The starting design is a 92-residue minibinder that lays two helices against its target, a response regulator from Desulfovibrionales. All structures here are predicted, and every binding outcome is computed from them rather than measured.

Target sequence: MAEDRILLIDDEAHFVAATAKRLRRRGFSVLEANNGPDGLRFLERETVDAVVLDVGMPDMDGIQVLRELKMRFPQVQVLMLTGHGNMEVAISGMAMGAFDYLMKPVELEVLVGKIREACARRKKAEEGSGME

Starting design: DNLKFNTKEQLELILNLARGLARAEEVKGRPFTAKELVEITKKWYKDFGDNLIVVYVNPDDVKYAVDLAIFVFKDFGVTPSELVEYLEKLRQ

Predicted complex (target, then binder):
Amino acid sequence: MAEDRILLIDDEAHFVAATAKRLRRRGFSVLEANNGPDGLRFLERETVDAVVLDVGMPDMDGIQVLRELKMRFPQVQVLMLTGHGNMEVAISGMAMGAFDYLMKPVELEVLVGKIREACARRKKAEEGSGME
Amino acid sequence: DNLKFNTKEQLELILNLARGLARAEEVKGRPFTAKELVEITKKWYKDFGDNLIVVYVNPDDVKYAVDLAIFVFKDFGVTPSELVEYLEKLRQ
Repeated sequence: MAEDRILLIDDEAHFVAATAKRLRRRGFSVLEANNGPDGLRFLERETVDAVVLDVGMPDMDGIQVLRELKMRFPQVQVLMLTGHGNMEVAISGMAMGAFDYLMKPVELEVLVGKIREACARRKKAEEGSGME
Repeated sequence: DNLKFNTKEQLELILNLARGLARAEEVKGRPFTAKELVEITKKWYKDFGDNLIVVYVNPDDVKYAVDLAIFVFKDFGVTPSELVEYLEKLRQ
């Protein structure tokens, strides 16, 4: 069985590194990106099941990254992480087809559960398209 | 009144918007009133409509779905969760 493959996109290097380590201990294959362009470049070369995207950072336009993800890689499920007071950003991301969003700070077990749900959705979509 | 969609993009947008609003109610810990839902949807479309047009491509589909959501919240008092349930069944 192939591991669930996750891409983390967040410009906070400590958060990305710590979260990736914890997710790998939970059996995930994890790619790390500290900016949107690098994350998108990974997706040109790698198959991933889910992207965990921080949409609340001032130096990275997370909604623009989400837009690119949905246009270029529509089968990839996007789970957003957002900070306080960004209700409109979360609603916009959901309206654009994001899988779900979580408010920072997020507990690991909640994050793992949502990632597993997102990966399961992606695999159902692949089964539907791959059987032709 | 039966909801009618000319394109799948219209249905998908209003469904995704309703999911986002339902999630926002969960995060807030309380339901929005119909007036609040209308005001939130209008302000959100004003602030983020250009991003929706890029994703859904056709601005007429985006406007139709947004106007339909406002109509349903205002005139029928349907909650976001009820709208999600209805639209998921319609899509089957």

On the binder's first helix, Ala24 rests against target Met87 and Ile91, while Arg23 forms a salt bridge with target Asp100. On the second, Trp44 and Phe48 sit against target Ser92 and its neighbours, Lys43 pairs with target Glu88, and Val54 meets target Arg67 and Met71. Each step makes substitutions in the parent, meaning the best binder so far. Residues belong to the binder unless marked as the target's.

Does p.Ala24Phe send predicted binding up, send it down, or leave it flat?

Down. The methyl group of Ala24 fits against target Met87 and Ile91, whereas the phenylalanine variant cannot be placed on the target with confidence. The patch is hydrophobic, but a rigid aromatic ring is probably more than it can accommodate.

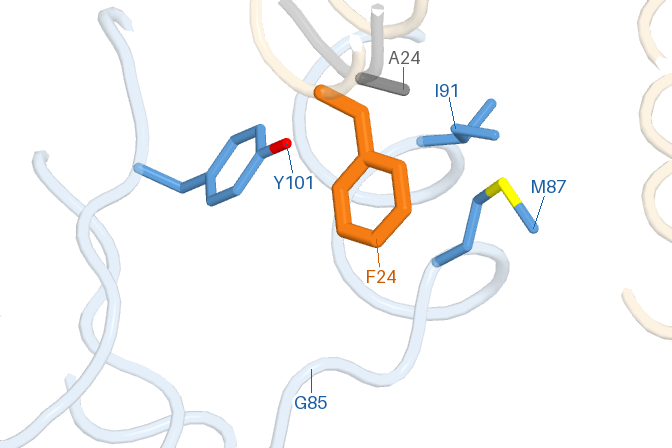
Close-up of p.Ala24Phe, with the old side chain in gray, the new one in orange, and target residues including Met87, Ile91 and Tyr101 in blue. Only one of the repeated predictions is pictured each time, with dashes for its possible hydrogen bonds; the discussion ignores those that don't recur across predictions.

Would p.Asp1Met count as an affinity-maturing change?

Yes, it is predicted to mature affinity. This position, in the loop at the binder's N-terminus, makes no lasting contact with the target as either aspartate or methionine, so the contacts do not explain the gain. Met1 is carried forward in the new parent.

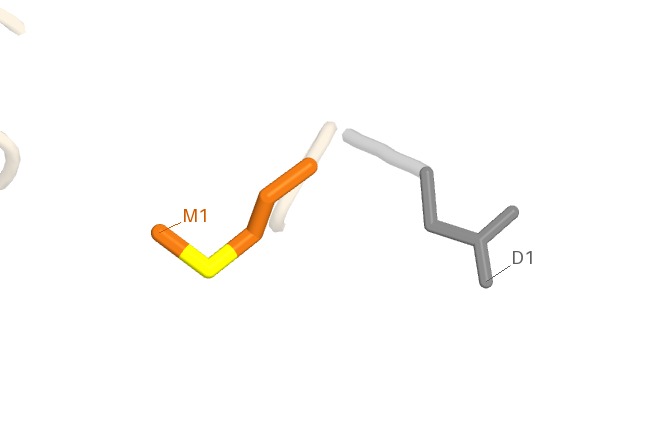
Close-up of p.Asp1Met, with no target residue near enough to be drawn.

Is p.Gly20Met + p.Ala24Phe harmful or helpful?

Very harmful, according to the prediction. In the first helix, Gly20 just grazes target Ile91 and Met94, and Ala24 lies one turn along, against target Met87 and Ile91. Enlarging both leaves no reliable binding pose, perhaps because the helix can no longer approach closely.

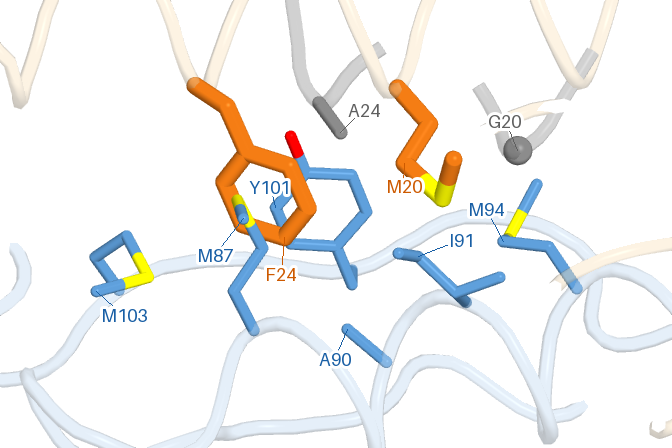
The p.Gly20Met + p.Ala24Phe sites, with target Met87, Ile91, Met94 and Tyr101.

Is it correct to say that p.Asn16Val outperforms the parent?

No, it is predicted to underperform by a wide margin. Asn16, on the first helix, lies against target Ala95. Val16 instead meets target Met87 and Glu88, with the binder in a different pose. Trading a polar amide for a branched hydrophobic group seems to favor another, poorer arrangement.

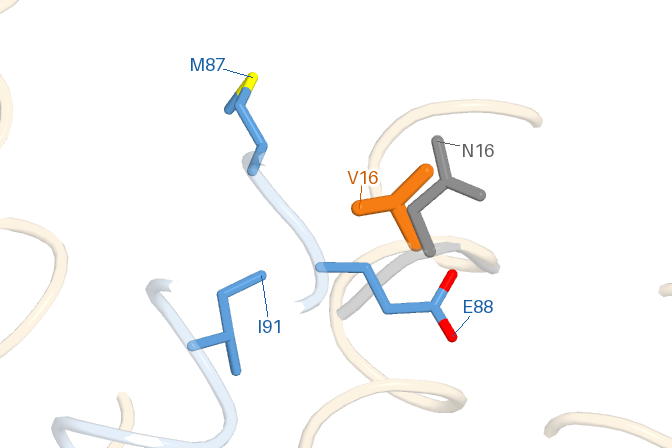
The p.Asn16Val site near target Met87, Glu88 and Ile91, with the parent laid onto the new pose.

Does p.Phe32His + p.Ile40Arg strengthen the binder's hold on the target?

No, modelled binding gets much weaker. Phe32 reaches from a loop to target Met87, and Ile40, on the second helix, brushes target Ile91. The variant finds no convincing pose. Polar and charged groups plausibly suit this oily patch poorly, though neither substitution can be singled out.

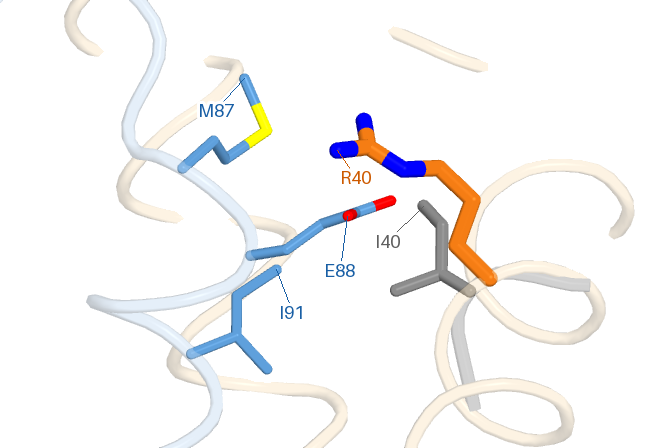
The p.Ile40Arg site near target Met87, Glu88 and Ile91, with the variant laid onto the parent's pose.

Suppose p.Gly20Trp is introduced. Is binding predicted to drop?

Yes, it is predicted to drop steeply. Glycine has no side chain and only skims target Ile91 and Met94, and with tryptophan in its place no dependable complex emerges. This single substitution suggests that there is little spare room between the first helix and the target here.

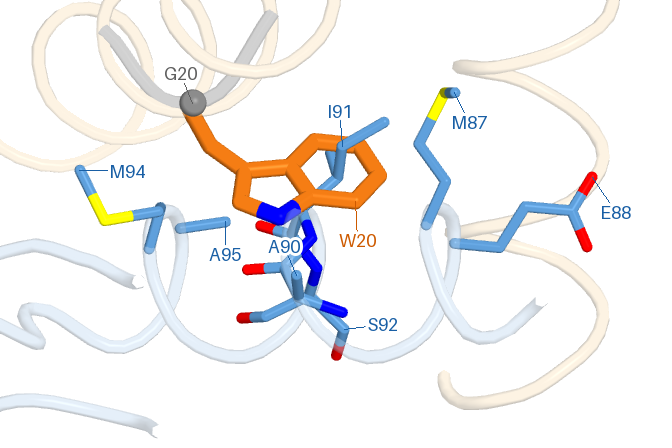
The p.Gly20Trp variant overlaid on the parent's pose, with target Ala90, Ile91, Met94 and Ala95.

Up, down, or flat: how does p.Val54Leu affect binding?

Far down, in the prediction. Val54, on the second helix, touches target Arg67 and Met71, but Leu54 keeps no consistent contact. Both are hydrophobic, so the likely difficulty is leucine's greater length or different branching.

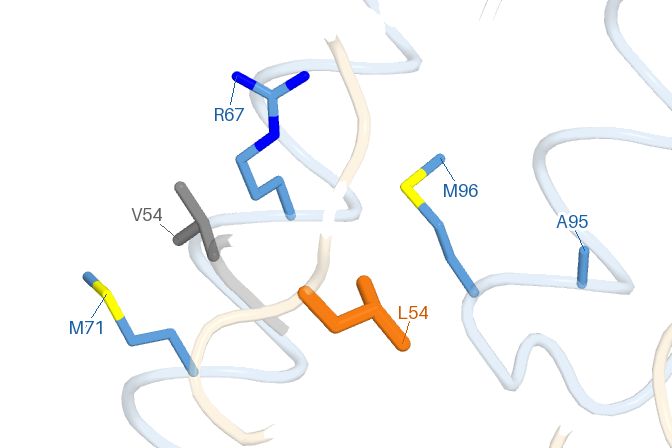
Close-up of p.Val54Leu with target Arg67, Met71, Ala95 and Met96.

Would p.Gly20Ser + p.Tyr56Trp be considered affinity-maturing?

No, it severely erodes predicted affinity. In the parent, Gly20 lies near target Ile91 and Met94, and Tyr56 hydrogen-bonds to the backbone of target Ala95. The variant's placement is uncertain. Even serine may crowd position 20, or the tyrosine hydroxyl may be missed, and this step cannot separate the two.

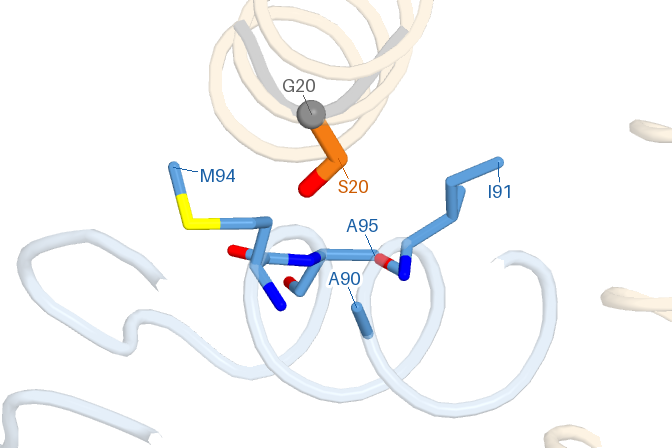
The p.Gly20Ser site in the parent's pose, with target Ala90, Ile91, Met94 and Ala95.

Is p.Phe48Tyr + p.Val54Ala harmful or helpful?

Helpful, according to the prediction. Tyr48 keeps the ring's contacts with target Val89 and Ser92 and also reaches target Ile63. The smaller Ala54 stays against target Arg67 but gives up target Met71. Tyrosine's extra reach may be useful, although this step alone cannot assign the credit. Both second-helix substitutions pass into the new parent.

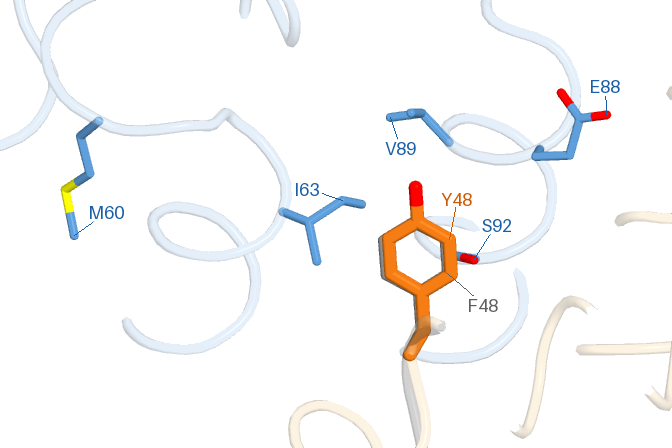
Close-up of p.Phe48Tyr with target Ile63, Glu88, Val89 and Ser92.

Is it correct that p.Leu13Arg + p.Arg23Pro outperforms the parent?

No, its computed binding falls far short. Leu13 has no regular partner on the target, but Arg23 forms the salt bridge to target Asp100 and a hydrogen bond to the backbone of target Tyr101. Proline can supply neither and tends to break helices, which could explain why no reliable pose remains. Arg13 may contribute too.

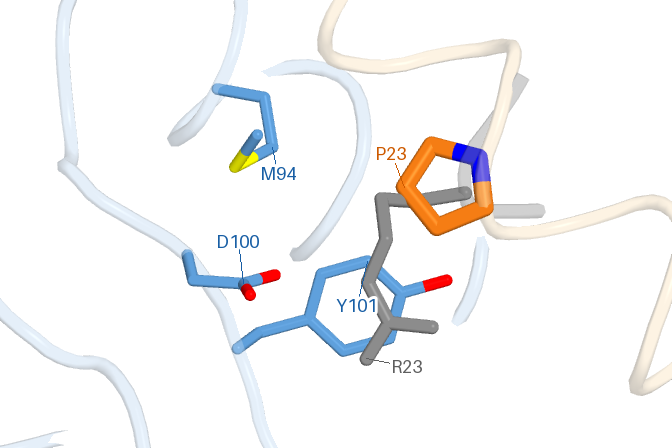
The p.Arg23Pro site in the parent's pose, with target Met94, Asp100 and Tyr101.

Does p.Leu21Ile + p.Ala24Met tighten the binder's grip?

No, predicted binding is much weaker. Ile21 still touches target Ile91, but Met24 leaves that residue and lies against target Met87 and Tyr101. The second helix also changes partners: Trp44 gains target Ile91, Tyr48 trades target Ile63 for target Glu88, and Asn51 loses its packing against target Arg67. The long methionine or the β-branched isoleucine may nudge the wider interface out of fit.

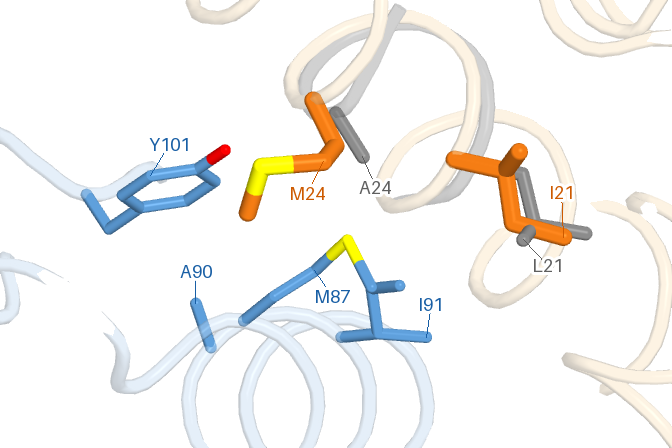
The p.Leu21Ile + p.Ala24Met sites, with target Met87, Ala90, Ile91 and Tyr101.

If p.Arg23Asp is introduced, is binding expected to drop?

Yes, it is expected to drop sharply. Arg23 stretches along target Asp100 and Tyr101, pairing with the former's charge. Aspartate is much shorter and would set one negative charge near another, and the variant has no well-defined pose. Arginine's reach and positive charge therefore appear important.

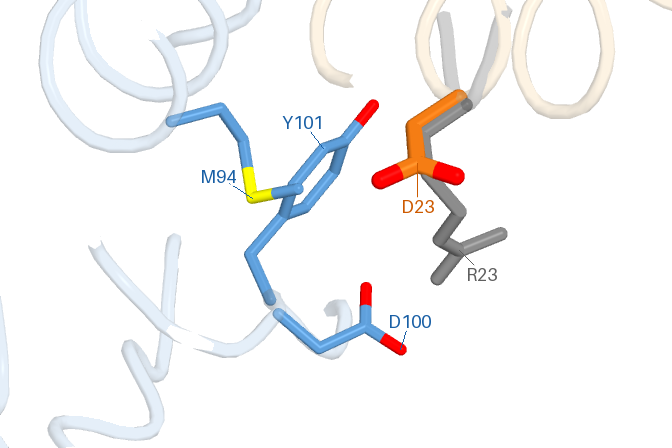
The p.Arg23Asp variant overlaid on the parent's pose, with target Met94, Asp100 and Tyr101.

Is binding up, down, or flat with p.Leu17Ala + p.Ala24Leu?

About flat, as modelled. Ala17 retains only a trace of leucine's contact with target Ala95, while Leu24 keeps target Met87 and Ile91 and has a backbone hydrogen bond to target Tyr101. Trp44 gains target Ile91 and Tyr48 gains target Glu88, but Arg19 loses target Met94 and its hydrogen bond to the backbone of target Phe99. Gains and losses may cancel. Position 24 can evidently take leucine in this setting, but the parent stays unchanged.

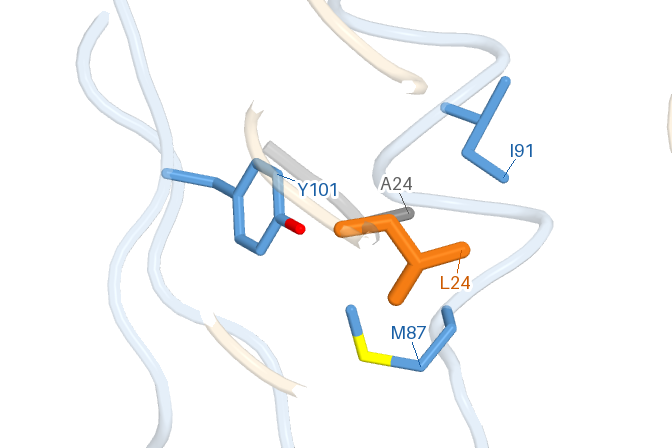
Close-up of p.Ala24Leu with target Met87, Ile91 and Tyr101.

Would p.Trp44Val qualify as affinity-maturing?

Yes, predicted affinity rises greatly. Trp44 lies against target Ser92 and Ala95 and hydrogen-bonds to the serine. Val44 gives up that bond and sits against target Ile91 and Ser92, while Asp47 and Tyr48 both gain contact with target Glu88. A compact hydrophobic side chain probably lets the second helix settle more snugly. Val44 joins the parent.

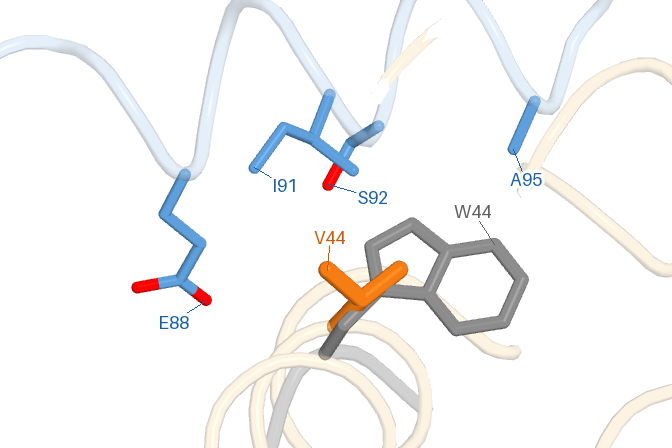
Close-up of p.Trp44Val with target Glu88, Ile91, Ser92 and Ala95.

Is p.Asn51Asp harmful or helpful?

Neither, going by the prediction. Asn51, on the second helix, hydrogen-bonds to target Arg67 and touches target Met96. Asp51 keeps both partners, forms a salt bridge with the arginine and adds target Ile63. The cost of stripping water from a charged group may offset the new attraction. The parent keeps Asn51.

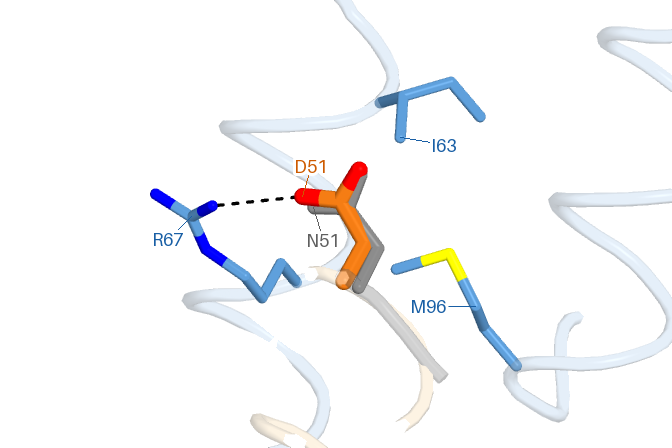
Close-up of p.Asn51Asp with target Ile63, Arg67 and Met96.

Is it fair to say that p.Ala54Val outperforms the parent?

No, computed performance is on par. Either small side chain rests against target Arg67, and Ala54 stays. Since restoring valine changes so little, Tyr48 is the likelier source of the earlier paired gain, though the parent has since acquired Val44.

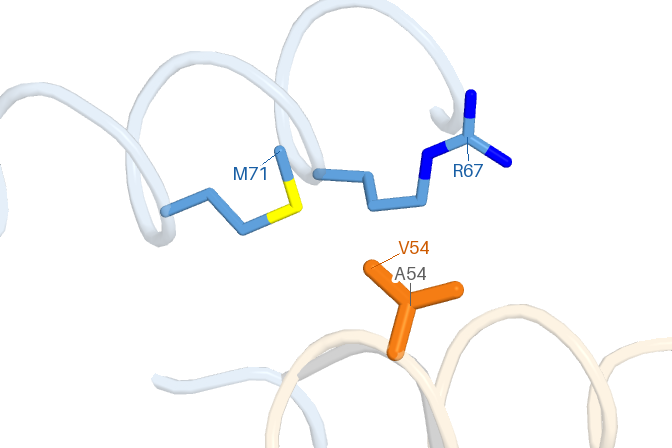
Close-up of p.Ala54Val with target Arg67 and Met71.

Does p.Lys8Asn strengthen the binder's hold?

No, predicted binding stays roughly where it was. Position 8 lies early in the first helix, where neither lysine nor asparagine engages the target consistently, so its charge seems to matter little. Lys8 is retained.

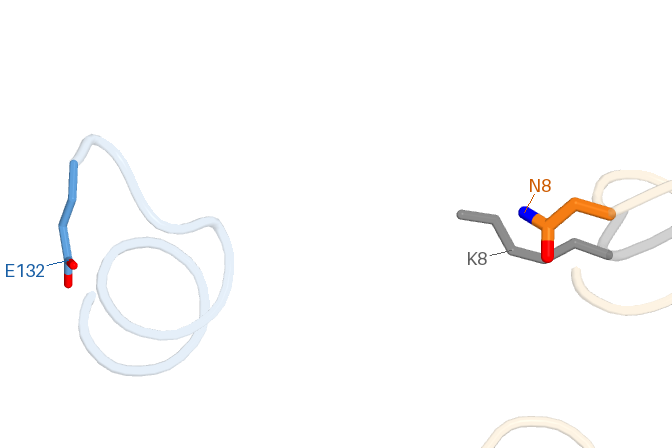
Close-up of p.Lys8Asn with target Glu132.

Assume p.Leu21Glu is introduced. Is binding predicted to drop?

Yes, a large drop is predicted. Leu21 makes a hydrophobic contact from the first helix to target Ile91, and the glutamate variant cannot be positioned reliably. Burying a carboxylate against that nonpolar side chain is probably too costly.

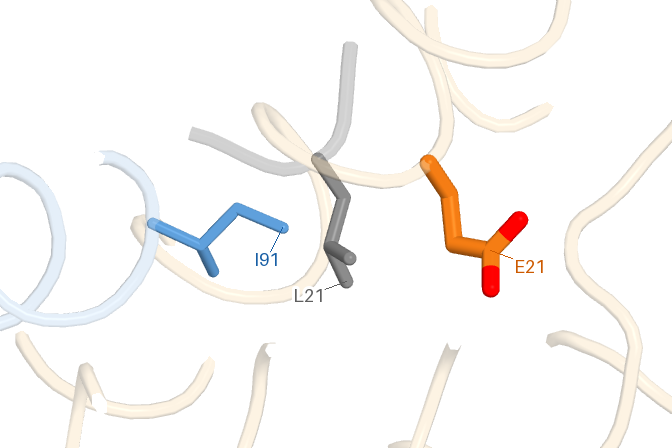
The p.Leu21Glu variant overlaid on the parent's pose, with target Ile91.

Up, down, or flat: what does p.Leu17Met do to binding?

Flat, or nearly so, in the prediction. Methionine rests against target Ala95 just as leucine does, suggesting that either hydrophobic side chain serves this first-helix position. The parent keeps Leu17.

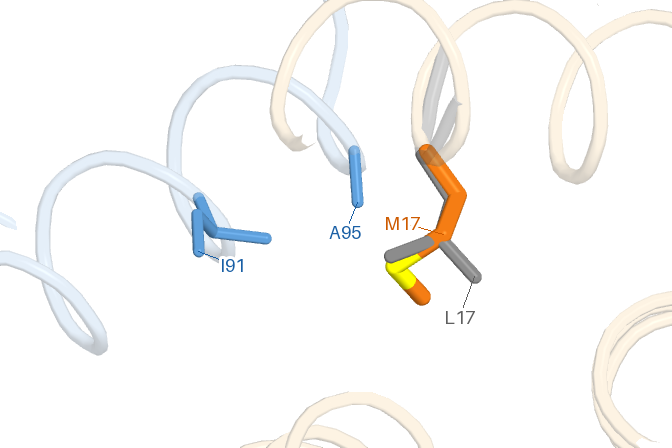
Close-up of p.Leu17Met with target Ile91 and Ala95.

Which design comes out best overall?

It carries p.Asp1Met + p.Trp44Val + p.Phe48Tyr + p.Val54Ala. Its interface is modelled with confidence, and its predicted binding is far better than the starting design's.

Final sequence: MNLKFNTKEQLELILNLARGLARAEEVKGRPFTAKELVEITKKVYKDYGDNLIAVYVNPDDVKYAVDLAIFVFKDFGVTPSELVEYLEKLRQ

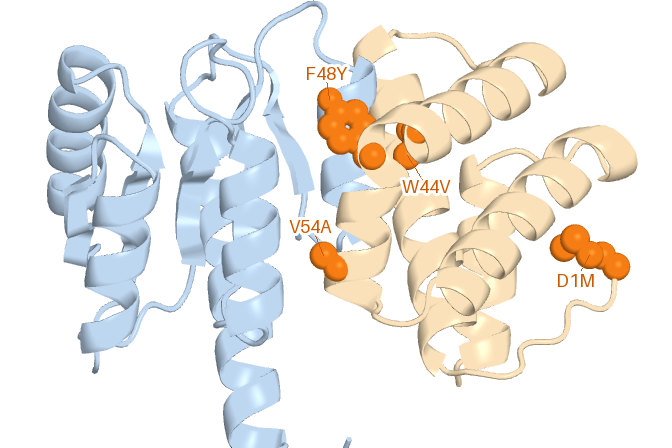
The whole final complex, with the target in pale blue, the binder in pale orange, and side chains that differ from the start as orange spheres.

What does this target want from a binder?

The predictions favor two helices fitted closely over target Met87, Ile91, Ser92, Ala95 and Met96. On the first helix, they favor glycine at 20, hydrophobic leucine at 21, polar asparagine at 16, and arginine at 23 to engage target Asp100 and Tyr101. Leucine or methionine suits position 17. Alanine suits 24, with leucine tolerated alongside Ala17. In the following loop, Phe32 covers target Met87.

On the second helix, they favor compact valine over tryptophan at 44, probably tyrosine at 48, asparagine or aspartate at 51 facing target Arg67, and alanine or valine at 54. The best design also keeps the Lys43 salt bridge to target Glu88 and the Tyr56 hydrogen bond to the backbone of target Ala95.

The predictions argue against bulk at 20, phenylalanine at 24, negative charge at 21 or 23, valine at 16 and leucine at 54. Proline at 23, methionine at 24 and polar replacements at 32 and 40 are also suspect, though each appears only in a pair. Overall, modelled binding gains more from a snug fit than from a larger side chain or an extra salt bridge.